# Reading a nanobody's interface with a Brevundimonas protein

The target is a DUF2442 domain-containing protein from an unclassified Brevundimonas.

Target sequence: MTTDVVRIRKLQRLGEYRLKLWFSDGRAGEWDFSDLARRGTPVTRPFEDPAYFDRVFLEFGALTWPNGYDWAPEALLADMKAAGVLKVESAAA

Starting nanobody, numbered sequentially along the chain: QVQLQESGGGLVQAGGSLRLSCAASGSISSINDAGWYRQAPGKQRELVAVINSGITYYADSVKGRFTISRDNAKNTVYLQMDSLRPEDTAVYYCNAWFRGRPIEDYWGQGTQVTVSS

Backbone model:
Amino acid sequence: MTTDVVRIRKLQRLGEYRLKLWFSDGRAGEWDFSDLARRGTPVTRPFEDPAYFDRVFLEFGALTWPNGYDWAPEALLADMKAAGVLKVESAAA
Amino acid sequence: QVQLQESGGGLVQAGGSLRLSCAASGSISSINDAGWYRQAPGKQRELVAVINSGITYYADSVKGRFTISRDNAKNTVYLQMDSLRPEDTAVYYCNAWFRGRPIEDYWGQGTQVTVSS
């Protein structure tokens, strides 16, 4: 089993549906998840409350919320690379 | 651009089964969540099921009879429909929200399911 799988090692809640994320490849950046509040399905409707969004945690290196909704780290890293928001940064910072 | 295409609909007797597929094509990233909706003539579209890799959701009217699933490698979402009833007759649409494309959700053109008594 390869150890090259992308994972989120640390997250920091910044408020207003924003997170700072540190990835297993040493990159970090901020991302806006406010579109979750607008998706409008039963599994995303709890995100209409920002306090629910802030209950995010890491499970196997993926963003996860209490109802089980998740966001895979590989696609998130790719989106953040495309947006130009990643920097090389230690998670210990 | 992304296109969603439903397939697997048709005519079936009550108590029978069908499996719907929703295949994504075009310039796509992976599906973040997806769902099946249905619309009978003269009625509003209603949610049937939703899937995200961590959770599924079913409308009460289909719980225990329908199963949503997906194959991320093929960017395809499935709806297994068992114990079909005449009231399940509708056009079934898939809807998907793709990672990296948060501007609009995408809809297929629909596939007709007709359940005869």
């Amino acid at each position: 089993m390869t150890t090259d799988v992308v994972r989120i090692r640390k997250l920091q809640r910044l408020g207003e549906y924003r997170l700072k994320l540190w990835f297993s490849d040493g990159r970090a950046g901020e991302w806006d998840f406010s579109d979750l509040a607008r998706r409008g399905t039963p599994v995303t409707r709890p995100f209409e409350d920002p306090a629910y969004f802030d209950r995010v945690f890491l499970e196997f290196g993926a963003l996860t919320w209490p109802n089980g909704y998740d966001w895979a780290p590989e696609a998130l890293l790719a989106d953040m690379k495309a947006a130009g928001v990643l920097k090389v940064e230690s998670a210990a910072a | 651009q992304v296109q969603l295409q439903e397939s697997g609909g048709g005519l079936v007797q009550a108590g029978g089964s069908l499996r719907l597929s929703c295949a994504a094509s075009g310039s796509i990233s992976s599906i973040n969540d997806a769902g099946w909706y249905r619309q009978a003539p003269g009625k509003q579209r209603e949610l049937v099921a939703v899937i995200n890799s961590g959770i599924t959701y079913y409308a009460d009217s289909v719980k225990g009879r329908f199963t949503i699933s997906r194959d991320n490698a093929k960017n395809t979402v499935y709806l297994q429909m068992d114990s079909l009833r005449p009231e399940d007759t509708a056009v079934y649409y898939c809807n998907a929200w793709f990672r990296g494309r948060p501007i609009e959700d995408y809809w297929g053109q629909g596939t007709q399911v007709t359940v005869s008594s």

The structures here are generated by computer, and every effect on binding is predicted from them rather than measured.

## Around the target's Arg39

How do N32S, N95F and D105G together change affinity for the target?

Prediction: They probably lower it, and no reliable pose emerges. In the starting binder, Asn32 of CDR1 hydrogen-bonds to target Tyr69 and rests against Trp71. In CDR3, Asn95 hydrogen-bonds to target Arg39 and Asp105 forms a salt bridge with it. Phenylalanine and glycine lack the side-chain oxygens for those bonds. The starting design stays.

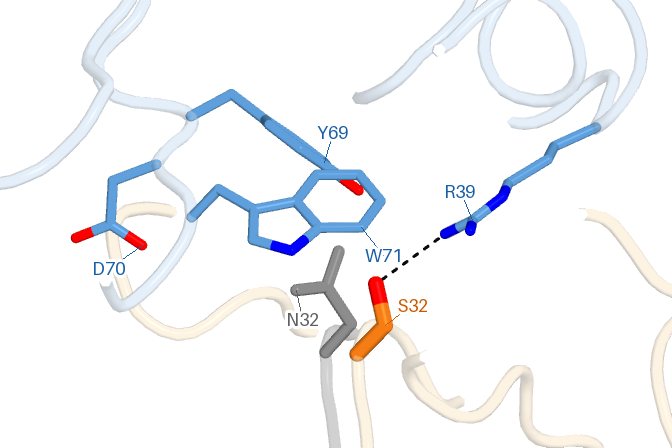
N32S near target Arg39, Tyr69 and Trp71, with the old side chain gray, the new one orange and target residues blue. The close-ups each come from a single predicted structure, whose polar contacts are dashed; the text follows the consensus of the predictions, so the two can differ.

Do D33H, V50S and G54A make this binder stickier?

Prediction: No, much less sticky. The binder's Asp33 pairs its charge with target Arg39 and both hydrogen-bonds to and leans on Tyr69, whereas Val50 and Gly54 in CDR2 only graze the target. The variant cannot be placed with confidence, but losing that negative charge is a plausible cause.

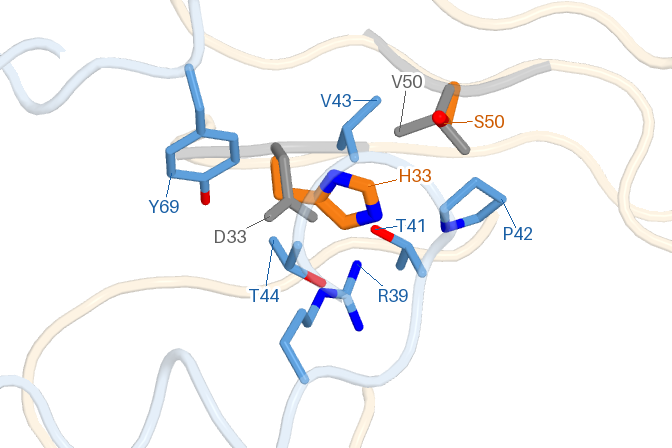
D33H and V50S laid onto the earlier pose, near target Arg39, Val43 and Tyr69.

True or false: relative to the best design so far, G54S, R101P and P102Y would favor binding.

Prediction: False; they would strongly disfavor it. In CDR3, Pro102 sits against target Asp35, on a helix, while Arg101 has no lasting contact. Moving the backbone-restricting proline by one position may reshape the loop, though no trustworthy pose is available to show it.

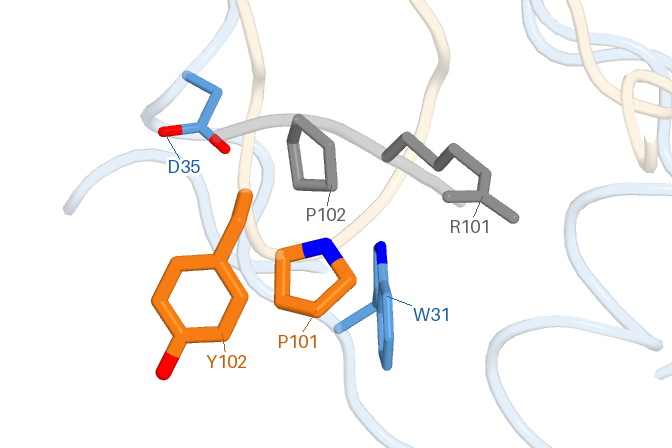
P102Y and R101P laid onto the earlier pose, near target Trp31 and Asp35.

How do G54Y, W97K and G100K change affinity?

Prediction: They probably lower it sharply, leaving the pose uncertain. The binder's Trp97 spreads its ring across target Asp35, Leu36, Arg39 and Trp71, and its Gly100 backbone hydrogen-bonds to target Asp79. Lysine at 97 gives up that broad surface and could bring positive charge close to the target arginine.

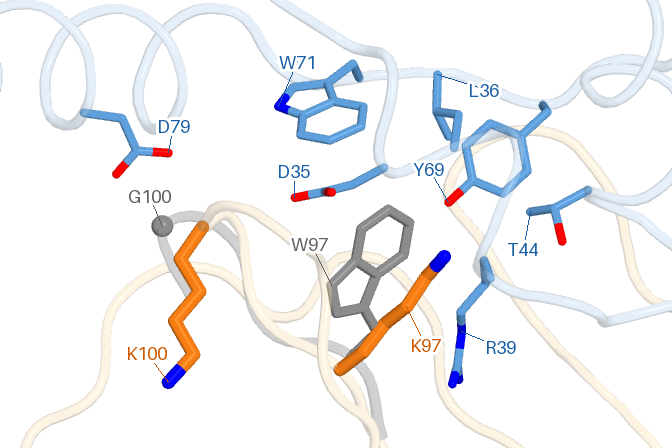
W97K and G100K laid onto the earlier pose, near target Leu36, Arg39, Trp71 and Asp79.

## The strand from Gly68 to Trp71 and its surroundings

Do N52H, S53K and I55N make the binder stickier?

Prediction: No, far less sticky, with no dependable pose. All three positions are in CDR2. Asn52 lies against target Tyr69 and hydrogen-bonds to the Asp70 backbone, Ser53 also bonds to Asp70, and Ile55 covers target Val43, Asn67, Gly68 and Tyr69. The variant puts bulkier groups where small polar ones fit and makes a hydrophobic contact polar; either could be costly.

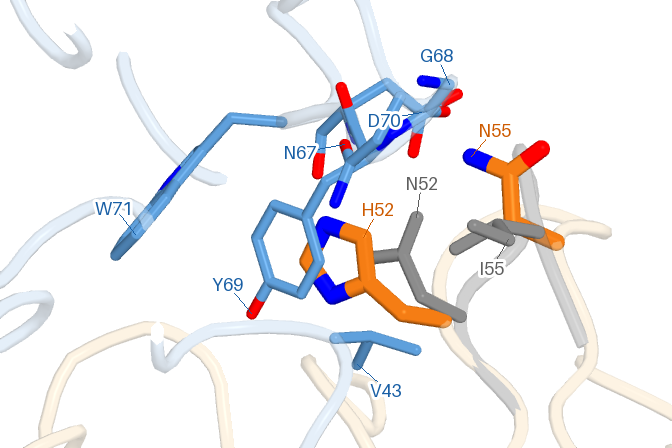
N52H and I55N laid onto the earlier pose, near target Val43, Tyr69 and Asp70.

True or false: D33E, G54D and D105Y would favor binding.

Prediction: False; they would disfavor it, and the placement is unreliable. Glutamate keeps the charge of the binder's Asp33, but its extra length may spoil the fit to target Arg39 and Tyr69. Tyrosine at 105 cannot form the salt bridge to Arg39, and aspartate at 54 may repel target Asp70.

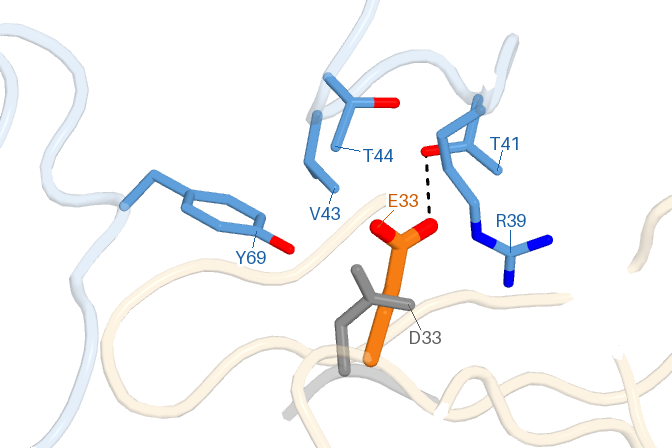
D33E near target Arg39, Thr44 and Tyr69.

How do S53G, P102G and D105E change affinity?

Prediction: They probably lower it. The binder's Gly53 has no hydroxyl to bond with target Asp70, Gly102 only skims target Asp35 and Arg39, and Glu105 fails to hold the salt bridge despite keeping the charge. Unchanged binder residues suffer too: Asn52 loses its bond to Asp70, Asn95 its bond to Arg39, and Trp97 its contact with Asp35. The interface seems to loosen as a whole.

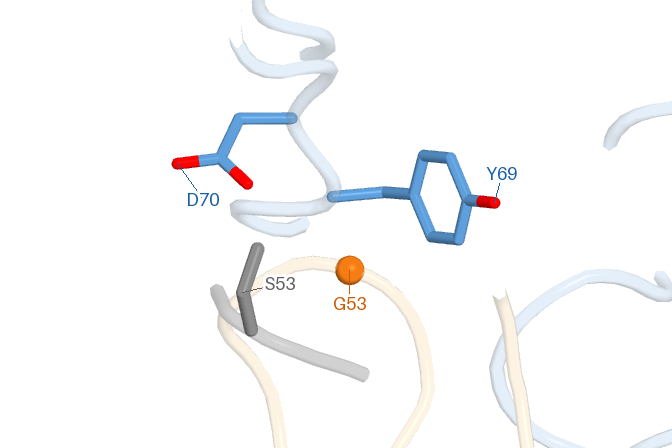
S53G near target Tyr69 and Asp70, with the old binder laid onto the new pose.

Do N32F, N52G and R99K make the binder stickier?

Prediction: No, much less sticky, and no convincing pose is found. Phenylalanine cannot reproduce the hydrogen bond from the binder's Asn32 to target Tyr69, and glycine removes the Asn52 side chain from the same strand. These look more disruptive than replacing CDR3's Arg99, which lies on target Ala75, with another long cation.

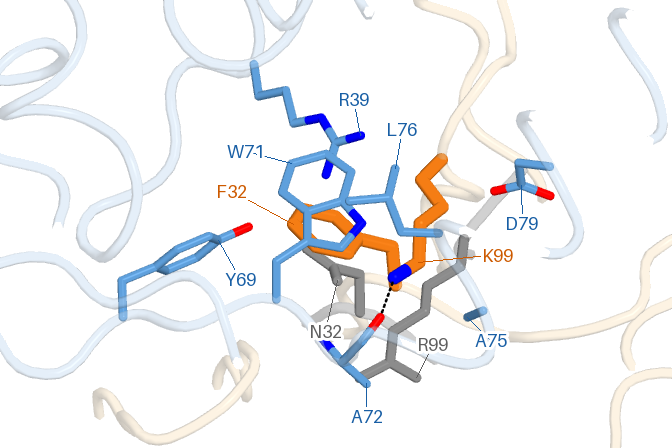
N32F and R99K near target Tyr69, Trp71, Ala75 and Asp79.

## The helices at Asp35 and Asp79 and the loop around Pro42

True or false: G54A and G100A would favor binding.

Prediction: False; they would disfavor it. The binder's Ala54 brushes target Gly68 and Asp70 just as glycine did. Ala100, however, loses the backbone hydrogen bond to target Asp79, on a helix. Binder Arg99 gains a salt bridge to that aspartate, apparently without making up the loss. Glycine may permit a backbone shape at 100 that alanine resists.

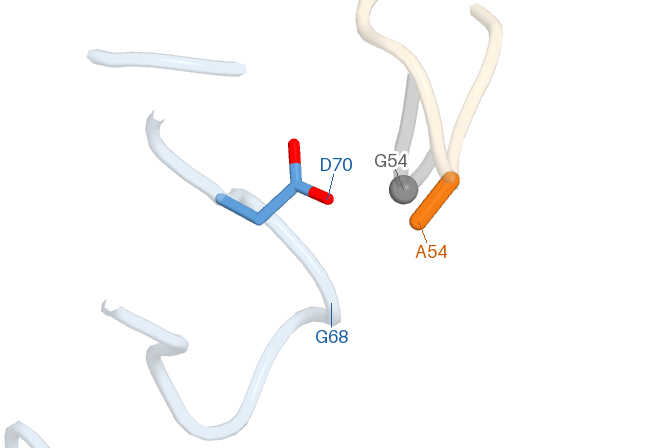
G54A near target Gly68 and Asp70.

How do N52K, Y57D and P102G change affinity?

Prediction: They probably lower it greatly, with no credible pose. CDR2's Tyr57 rests on Pro42 and Val43, a nonpolar patch in a target loop that should suit a ring better than a charged aspartate. The binder also gives up Asn52 against the target strand and Pro102 against target Asp35.

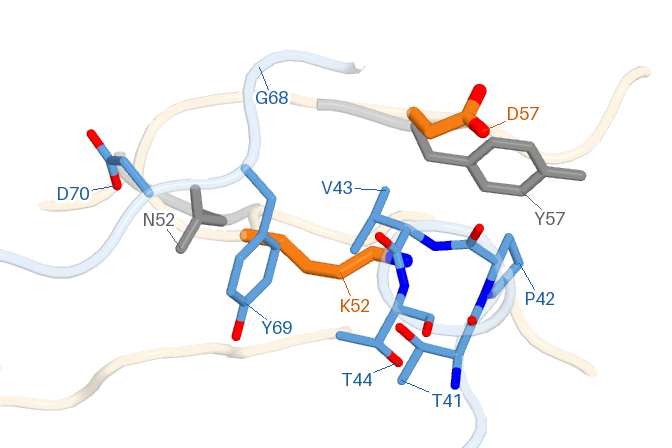
N52K and Y57D laid onto the earlier pose, near target Pro42, Val43, Tyr69 and Asp70.

Do D33P and D105L make the binder stickier?

Prediction: No, far less sticky. Both binder aspartates form salt bridges with target Arg39, and neither replacement carries a charge. Proline also cannot make the side-chain hydrogen bond to target Tyr69. The pose is unresolved, but stripping the arginine of these partners is a likely explanation. The starting design remains the best so far.

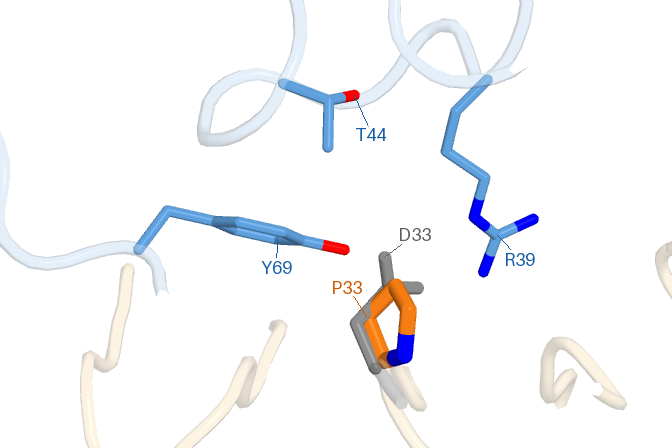
D33P laid onto the earlier pose, near target Arg39, Thr44 and Tyr69.

True or false: T56W, R99T and I103V would favor binding.

Prediction: True. Where the binder's Arg99 lay on target Ala75, the shorter threonine nestles against Trp71 and hydrogen-bonds to Asp79. Binder Val103 touches target Asp35 and bonds to it through the backbone, whereas isoleucine had no stable contact. Position 56 in CDR2 makes no lasting contact before or after. Smaller side chains may let CDR3 settle closer to the helices, although no substitution is tested alone. All three are carried forward.

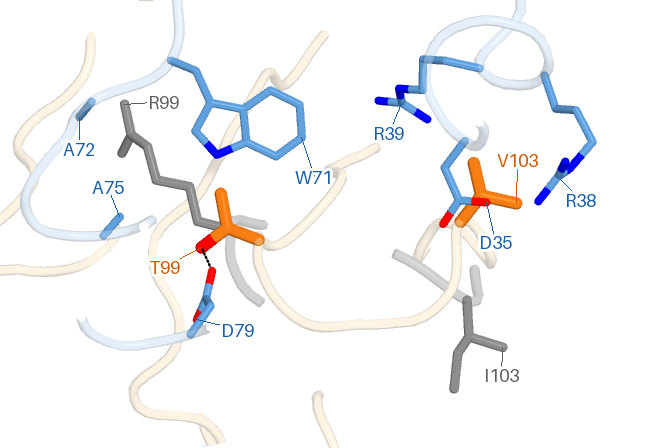
R99T and I103V near target Asp35, Trp71, Ala75 and Asp79.

How do N52M, G100Y and V103D change affinity relative to this new best design?

Prediction: They probably lower it sharply, and the binder cannot be placed reliably. Methionine lacks the amide of the binder's Asn52, which bonds to the target's Asp70 backbone. Tyrosine at 100 may distort the loop that reaches target Asp79, and aspartate at 103 risks repelling target Asp35.

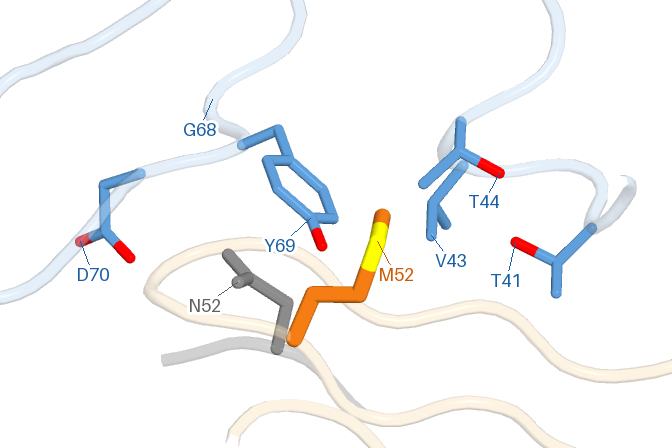
N52M laid onto the earlier pose, near target Val43, Tyr69 and Asp70.

Do N32Y, D33Y and A96E make the binder stickier?

Prediction: No, much less sticky, without a clear pose. Two large rings replace CDR1's compact polar partners for target Tyr69, probably crowding the site and removing a salt bridge to Arg39. CDR3's Ala96 only grazes that arginine, and a glutamate there does not appear to compensate.

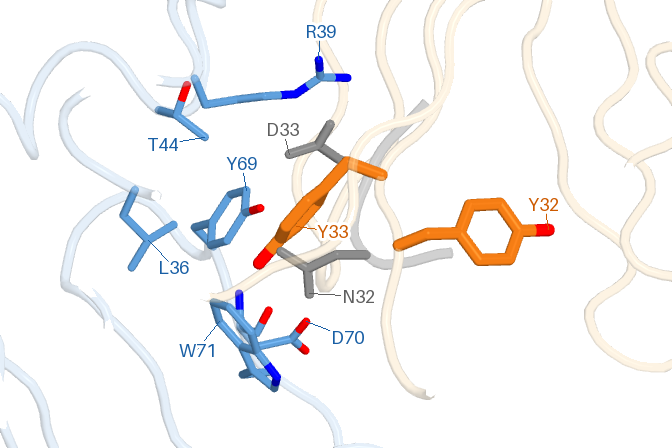
D33Y and N32Y laid onto the earlier pose, near target Arg39, Tyr69 and Trp71.

## From Glu59 across the strands to Asp79

True or false: I55Q and T99N would favor binding.

Prediction: False; they would strongly disfavor it. The binder's Gln55 keeps isoleucine's contact with target Val43 but leaves Asn67, Gly68 and Tyr69. Asn99 only skirts target Trp71, Ala75 and Asp79, losing threonine's packing and hydrogen bond. Binder Asn32 gains a bond to target Arg39, but Asn95 loses one, and Trp97 slips off target Asp35 and Leu36. Compact, branched side chains seem to fill both sites better than amides.

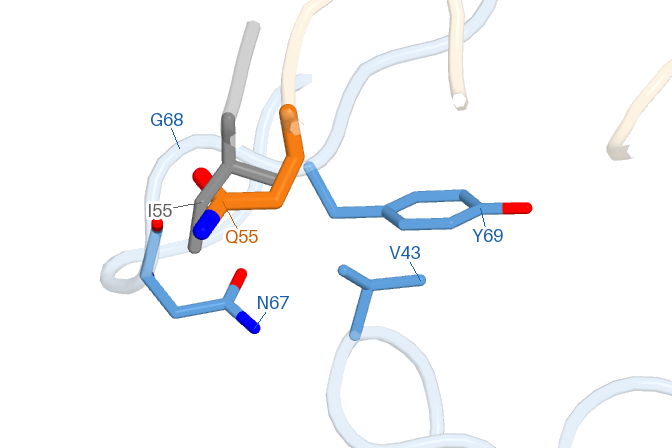
I55Q near target Val43, Asn67, Gly68 and Tyr69.

How do G54R and N95K change affinity?

Prediction: They probably raise it. In the best design so far, Gly54 bonds through its backbone to target Asp70. Arginine instead reaches a salt bridge with target Glu59 and hydrogen-bonds to the Gly68 backbone. Binder Lys95 loses asparagine's bond to target Arg39 and finds no steady partner.

Elsewhere, binder Asn32 gains a bond to Arg39, Val50 settles on target Val43, and Trp97 trades target Asp35, Leu36 and Trp71 for Thr41. The length and charge of Arg54 plausibly drive the gain, since smaller, neutral or acidic residues could not make that salt bridge, but its effect is not isolated. Both substitutions are carried forward.

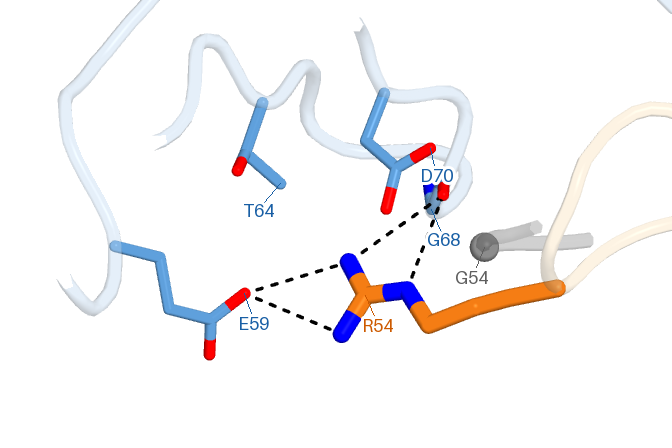
G54R near target Glu59, Thr64, Gly68 and Asp70.

Do N32P and F98W make this updated binder stickier?

Prediction: No, far less sticky. The binder's Pro32 still touches target Trp71 but loses asparagine's hydrogen bonds to Arg39 and Tyr69. Trp98, like the phenylalanine before it, makes only glancing contact. Binder Thr99 and Gly100 both release target Asp79, and Thr99 leaves Ala75, suggesting that CDR3 shifts. A new contact between binder Arg54 and target Asp70 does not offset this.

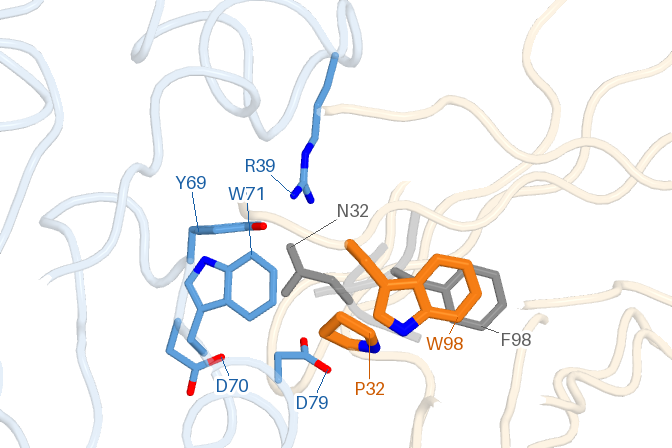
N32P and F98W near target Arg39, Tyr69, Trp71 and Asp79.

True or false: R54H, Y57F and W97A would favor binding.

Prediction: False; they would strongly disfavor it, leaving no reliable pose. Histidine, shorter and mostly neutral, is unlikely to sustain the binder's salt bridge to target Glu59. Alanine removes the Trp97 ring from target Arg39 and Thr41. Phenylalanine at 57 keeps a ring for target Pro42 and looks the mildest change.

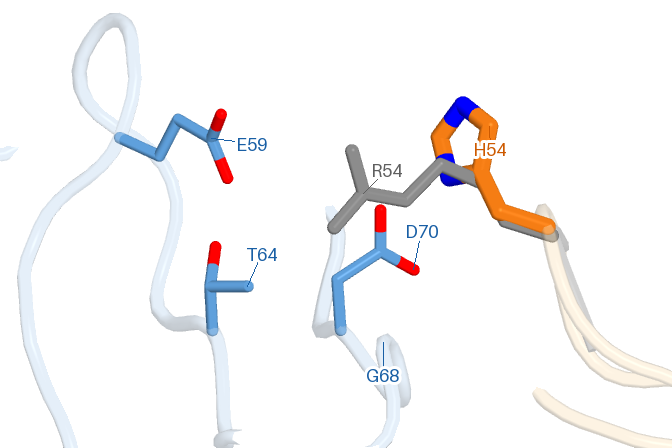
R54H laid onto the earlier pose, near target Glu59, Gly68 and Asp70.

How do S29D and R101G change affinity?

Prediction: They probably lower it. CDR1's Ser29 hydrogen-bonds to target Asp79 in the best design so far, and aspartate puts a like charge beside it, so repulsion is a reasonable inference. Binder Gly101 also loses arginine's faint contact with target Asp35. Neither substitution is kept.

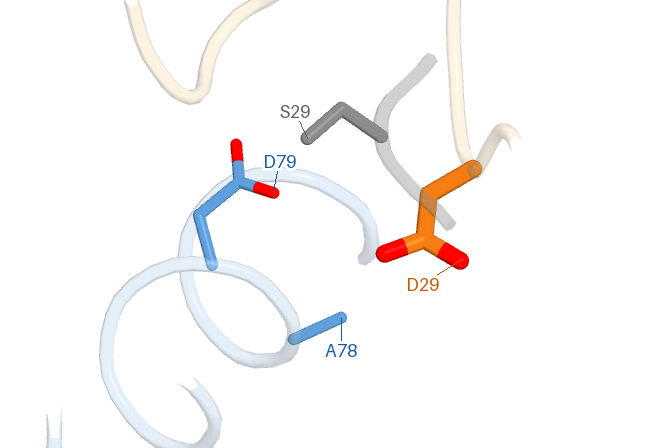
S29D near target Ala78 and Asp79.

## What this target wants

The best design overall carries G54R, T56W, N95K, R99T and I103V. It is predicted to bind far better than the starting nanobody, and its modelled interface is moderately confident.

Final sequence: QVQLQESGGGLVQAGGSLRLSCAASGSISSINDAGWYRQAPGKQRELVAVINSRIWYYADSVKGRFTISRDNAKNTVYLQMDSLRPEDTAVYYCKAWFTGRPVEDYWGQGTQVTVSS

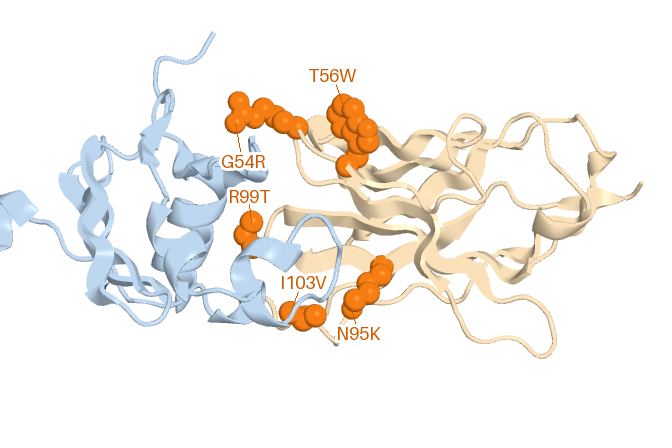
The whole final complex, with the target pale blue, the binder pale orange and side chains that differ from the start as orange spheres.

Because every variant combines substitutions, these preferences are inferences. Around target Arg39 and Tyr69, the predictions favor short polar partners, the binder's Asn32 and Asp33, with the broad ring of Trp97 alongside. Along the target strand, they favor hydrogen bonds to Asp70 from binder Asn52 and Ser53, and a long positive side chain at 54 to reach target Glu59.

The target loop from Thr41 to Val43 suits nonpolar surface, supplied by the binder's framework Leu47 and its Val50, Ile55 and Tyr57. Against the helices, the predictions favor small binder residues: Ser29, Thr99 and Gly100 bonding to target Asp79, and Val103 resting on target Asp35, Arg38 and Arg39.

They disfavor rings or proline at binder positions 32 and 33, replacing Asn52 or Trp97, polar amides at 55, a side chain at 100, and negative charge facing the target's aspartates.